Variants of a minibinder against PF1231

The target was the uncharacterized HTH-type transcriptional regulator PF1231 from Pyrococcus furiosus.

Target sequence: MLDELDKRILYFLQEDGRRSYSEIARILGVPESTVRVRVKKMLKNGIIRKFAALINPFKAGYEIVAVIAVDVEPNKVREVAEKLAELNEVDVLGIATGAHDIFMQVTVKSLRELEEFLLDKLGKIEGIKSTETSILTSVKKWGYARVF

Starting binder sequence: SPGDFAVIRVRIDFKREAGIRVPVILDVSPAIESDDPEFAARVQRAFDELRDLLLARERYDRARVAARRAQ

This is the structural model for those sequences.
């Protein structure tokens, strides 16, 4: 369970994940070893998933970001979701309630690669009944959940 | 430009015809709300490129089905 010190540490790390533990400790008025132990614990228990660079794909040679809704045969939703989650093009995937069974975001280099993804890669996955793809024509906000 | 909005939407069903699983492209259409003609033109060109790719693939898949039915 997160206490208030944990939440304050997370606030600073969400602002800049490269921020030193000694700097955080000084700001918070605690020993550096306290910050280090808390961060290690949060990594071990998965509250902090990982430290990684956030990339703008449009500046890294990836021209297309799309959101894909997937309808699946009812008894195959989890199997299809697991297969889709293995694809490198898939950034985020979730099983959902409502009009569609699965939603995912994909990033590819070009419209040709999107066509190949939609028709070849998805076409090989038994149980997919249909897809509906919306290409993002602009992205106004990049990031992950920032709850602290 | 304020209020720029566009969606390029594609709907694909997967159906089994002549023993093979083939895509059927149901809808390829843009929805553009923008008073910026350069933005609108970029979206239209991306839509045209995607549409051309999908239609070429649909023709290929139809030929595959026809070949299987002739066997």
């Amino acid at each position: 369970m997160l206490d208030e010190l944990d939440k304050r540490i997370l606030y600073f790390l969400q602002e800049d994940g490269r921020r030193s533990y000694s700097e955080i400790a000084r700001i918070l008025g605690v020993p550096e070893s306290t910050v280090r132990v808390r961060v290690k614990k949060m990594l071990k228990n998965g509250i902090i998933r990982k430290f990684a660079a956030l990339i703008n794909p449009f500046k890294a040679g990836y021209e297309i970001v799309a959101v894909i809704a997937v309808d699946v045969e009812p008894n195959k939703v989890r199997e299809v979701a697991e297969k889709l989650a293995e694809l490198n093009e898939v950034d985020v995937l979730g099983i959902a309630t409502g009009a569609h069974d699965i939603f995912m975001q994909v990033t590819v280099k070009s419209l040709r690669e999107l066509e190949e993804f939609l028709l070849d890669k998805l076409g090989k996955i038994e149980g997919i009944k249909s897809t509906e793809t919306s290409i993002l024509t602009s992205v106004k906000k990049w990031g992950y959940a920032r709850v602290f | 430009s304020p209020g720029d909005f566009a969606v390029i939407r594609v709907r694909i069903d997967f159906k089994r015809e002549a023993g093979i699983r083939v895509p059927v492209i149901l809808d390829v259409s843009p929805a553009i709300e923008s008073d910026d003609p350069e933005f609108a033109a970029r979206v239209q060109r991306a839509f045209d490129e995607l549409r051309d790719l999908l239609l070429a693939r649909e023709r290929y898949d139809r030929a595959r089905v026809a070949a299987r039915r002739a066997q």

All structures and effects on binding were predicted by a model, not measured.

The first step made two replacements in the binder's first strand, I8T and F14Q. According to the prediction, this variant bound far worse than its parent, the starting design. I8 had rested against target I135, and F14 against target L122, G123 and I128. The variant could not be placed reliably on the target. Losing two hydrophobic side chains was a plausible cause, though their effects could not be separated.

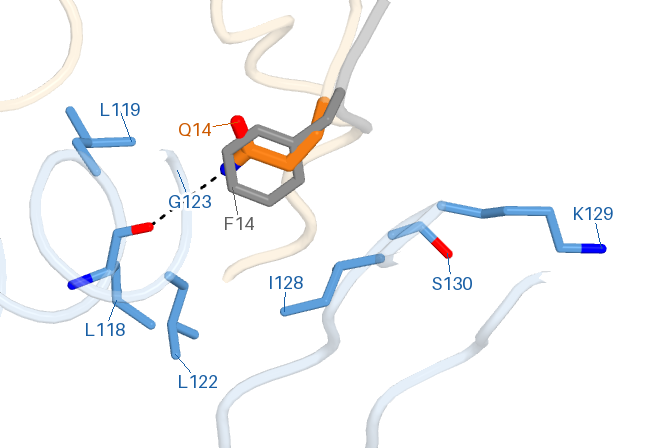
F14Q near target L122, G123 and I128, with the old side chain gray, the new one orange and target residues blue. Here and below, any dashes link polar atoms that lie close in one sampled model; the description keeps to bonds found in a majority of the models.

The next step, R21N in the second strand, was inconsequential for predicted binding and was not kept. Arginine had hydrogen-bonded to the backbone of target loop residues G123, I125 and I128, whereas the shorter asparagine reached only G123. The salt bridge between binder R16 and target E126 also disappeared, suggesting that these polar links were dispensable.

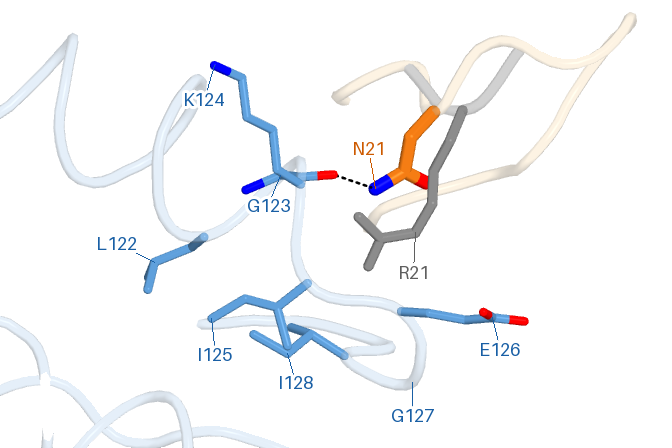
R21N beside target G123, I125 and I128.

R11K and F14H together seemed, in the model, to disfavor complex formation, so the parent stayed. K11 leaned on target E132, which arginine had only brushed. H14 kept the backbone pairing with target K129 and added a hydrogen bond to T131, but left L122 and G123. A more polar ring probably suited that hydrophobic patch less well, although neither replacement was tested alone.

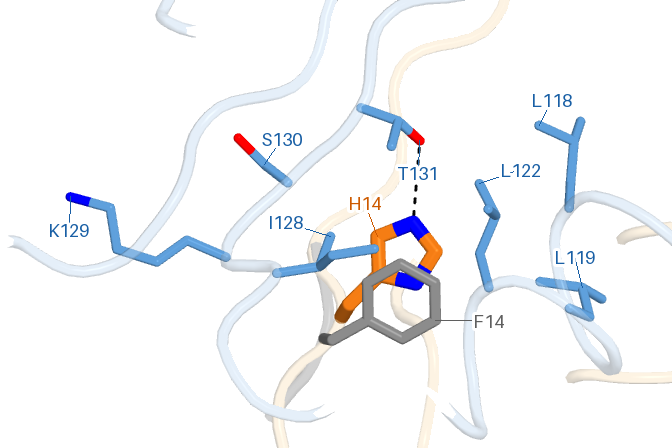
F14H among target L122, I128, K129 and T131.

As a result of R9T in the first strand, predicted affinity was neither gained nor lost, and the parent was retained. Threonine still touched target E132 but could not form arginine's salt bridge. Binder R11 took over that bridge, which may have compensated.

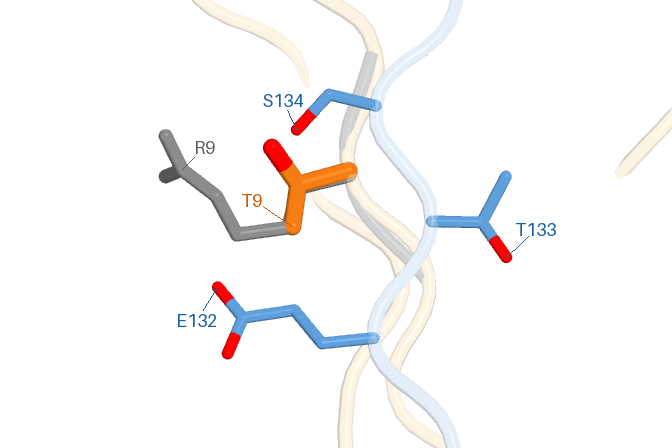
R9T next to target E132, T133 and S134.

D13T with R57H was predicted to leave binding about unchanged, and neither was carried forward. T13 hydrogen-bonded to the backbone of target K129, which aspartate had scarcely reached. On the binder's helix, H57 stayed against target L119 but traded salt bridges with E115 and D120 for a hydrogen bond to E115. The effects may have been small or may have cancelled.

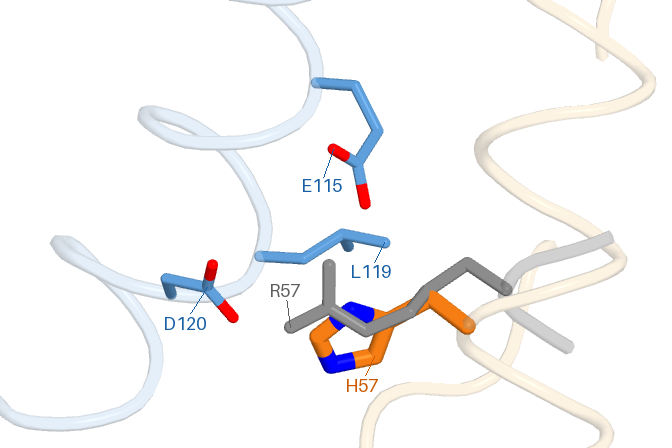
R57H with target E115, L119 and D120.

Once D13R and L50F were made, the modelled interaction was strengthened, and this variant became the parent. Position 13 only grazed target K129 and S130 before and after. On the binder's helix, L50 had touched just target L111, while F50 also reached L114, E115, L118 and I135. The larger ring probably filled a mostly hydrophobic space between the target's helix and strand, though a contribution from D13R could not be excluded.

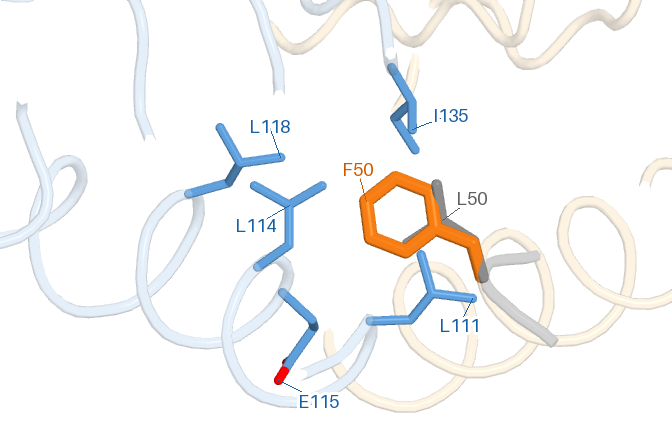
L50F among target L111, L114, E115, L118 and I135.

The P30V variant bound better than the parent, according to the prediction, and took its place. Neither proline nor valine at this second-strand position made lasting contact with the target, so direct contacts did not explain the gain. Binder V10 did newly touch target T133, and valine's preference for strands may have helped the binder's fold.

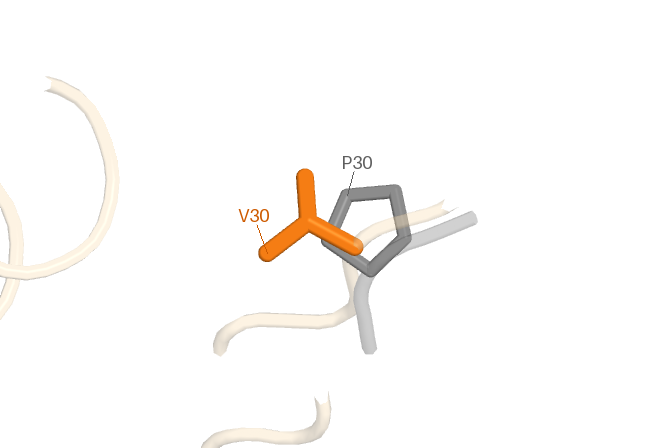
P30V, with no target residue near enough to be drawn.

A6L, in the first strand, was harmful to computed binding and was dropped. Leucine kept alanine's packing and backbone hydrogen bond with target T137. Among several shifts elsewhere, binder F50 lost target I135 and binder V10 lost target T133, hinting that the extra bulk changed how the binder sat.

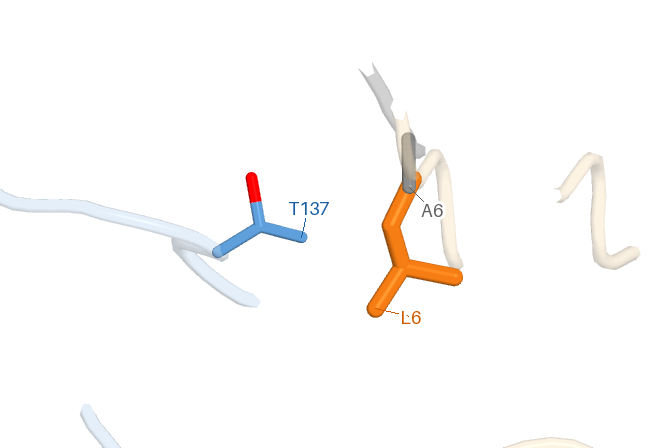
A6L beside target T137.

Relative to the parent, A6T with I12Q appeared to disfavor the modelled complex, and both were discarded. T6 still touched and hydrogen-bonded to target T137. I12 had lain against target L118 and L119; glutamine kept the backbone pairing with T131 and hydrogen-bonded to the backbone of L118, but lost L119. Burying an amide beside leucines is usually costly, though the larger residue at position 6 may also have mattered.

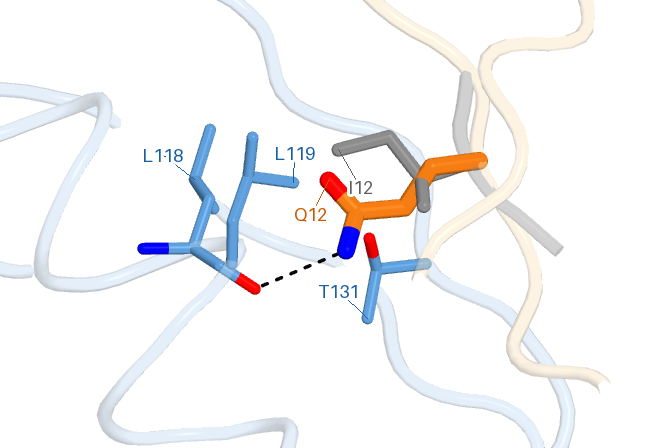
I12Q with target L118, L119 and T131.

With R9T, V10A and R21V, expected affinity neither rose nor fell, and the parent stood. T9 gave up the salt bridge to target E132 and a hydrogen bond to S134. A10 stopped packing against target T133 but kept the backbone pairing, which needs no large side chain. V21 merely rested on target G123, again suggesting that arginine's hydrogen bonds to the loop were optional.

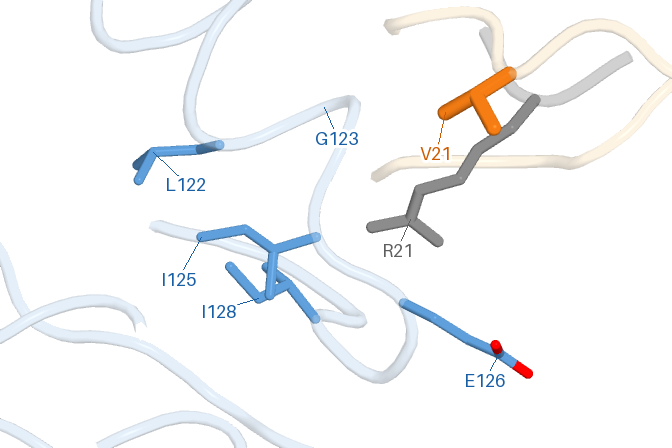
R21V near target G123, I125 and I128.

Combining R9T and V10A with V30P was predicted to give a binder about equal to the parent, and it was not adopted. T9 now hardly met target E132, A10 stayed paired with target T133, and position 30 still had no steady contact. Since valine there had helped earlier, the other replacements may have offset its removal, but the contacts did not show how.

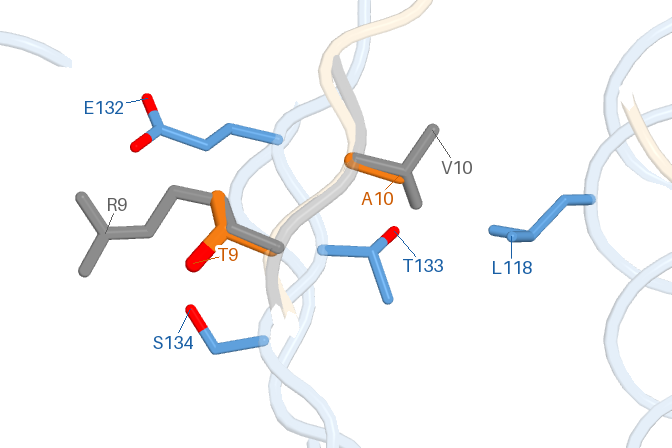
V10A and R9T with target L118, E132, T133 and S134.

Once R9T and V10A were joined by F47R, the predicted interaction was strengthened, and all three passed into the new parent. T9 touched target E132 without a salt bridge, and A10 kept its backbone bond to target T133. Position 47, on the binder's helix, had no stable target contact as either residue. The two preceding steps pointed toward F47R, but it was never tested alone and the contacts offered no clear explanation.

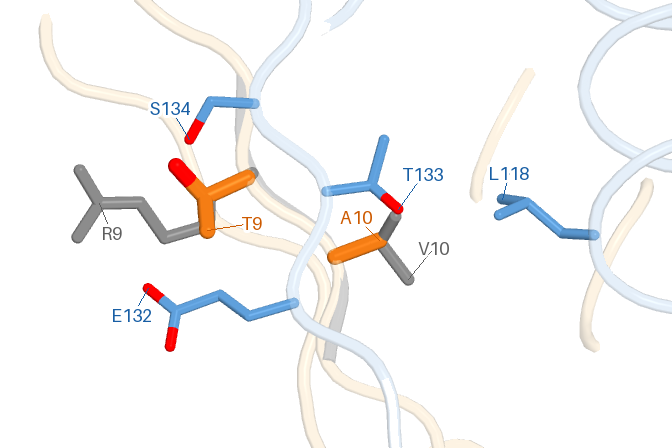
V10A and R9T alongside target L118 and strand residues E132 to S134.

According to the prediction, the R21I variant bound much like the parent, which was kept. Isoleucine lost the hydrogen bonds to target G123, I125 and I128 and only skimmed that loop. This matched the tolerance seen with asparagine and valine.

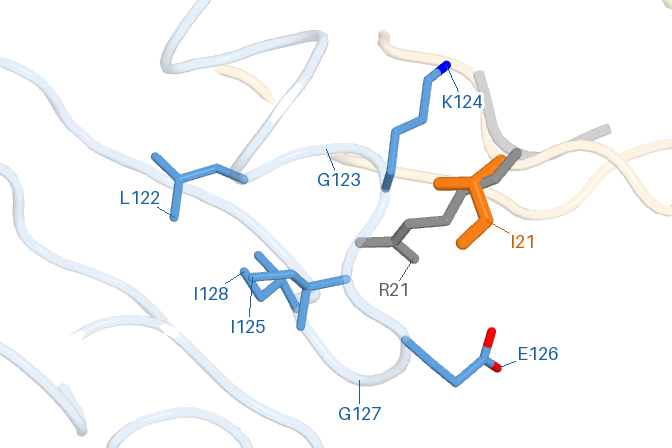
R21I by target residues L122 to I128.

A10V, R13E and R16E together were detrimental to predicted binding and were not kept. V10 preserved the backbone pairing with target T133, E13 settled against target S130, and E16 lost arginine's salt bridge to target E126. Valine at position 10 and loss of that bridge had both been tolerated before. Added negative charge near target E126 and E132 was therefore a plausible, though unisolated, cause.

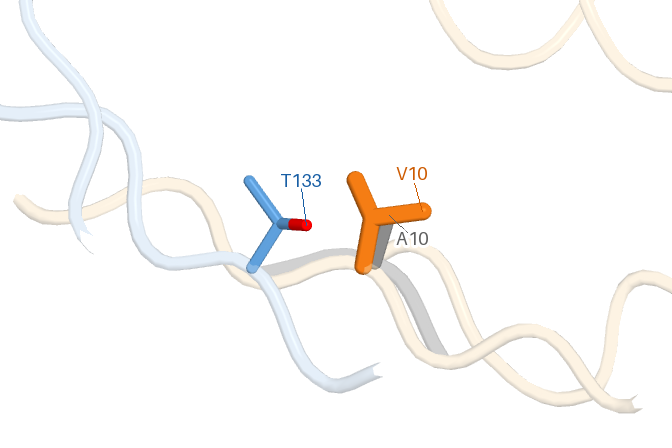
A10V next to target T133.

The best design overall carried R9T, V10A, D13R, P30V, F47R and L50F, and was predicted to bind far better than the start.

Final binder sequence: SPGDFAVITARIRFKREAGIRVPVILDVSVAIESDDPEFAARVQRARDEFRDLLLARERYDRARVAARRAQ

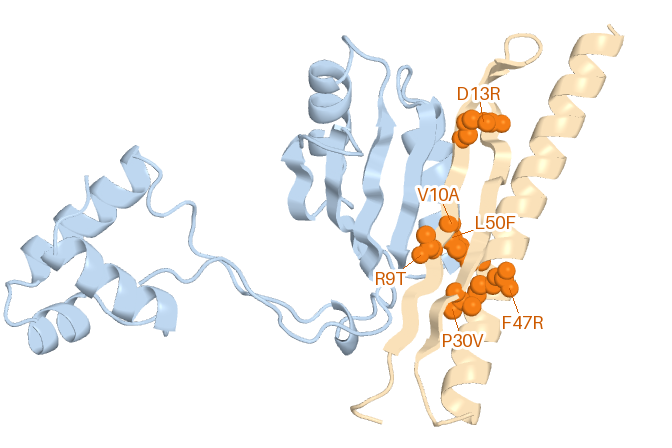
The final complex, with the target pale blue, the binder pale orange and side chains that differ from the start as orange spheres.

The predictions favored a binder strand whose positions 8, 10, 12 and 14 paired backbone to backbone with target I135, T133, T131 and K129. They favored hydrophobic side chains at 8, 12 and 14 and a small one at 6, while alanine sufficed at 10. On the binder's helix, the preferred design had aromatic F50 reaching target L111, L114, L118 and I135, with L53, L54 and R57 covering more of the target's helix. Away from the interface it had V30 and, with less certain benefit, R47.

Binder positions 9 and 21 tolerated the loss of their polar contacts. The predictions argued against bulk at position 6 and, from combined replacements only, against polar residues at 8, 12 and 14 or glutamates at both 13 and 16.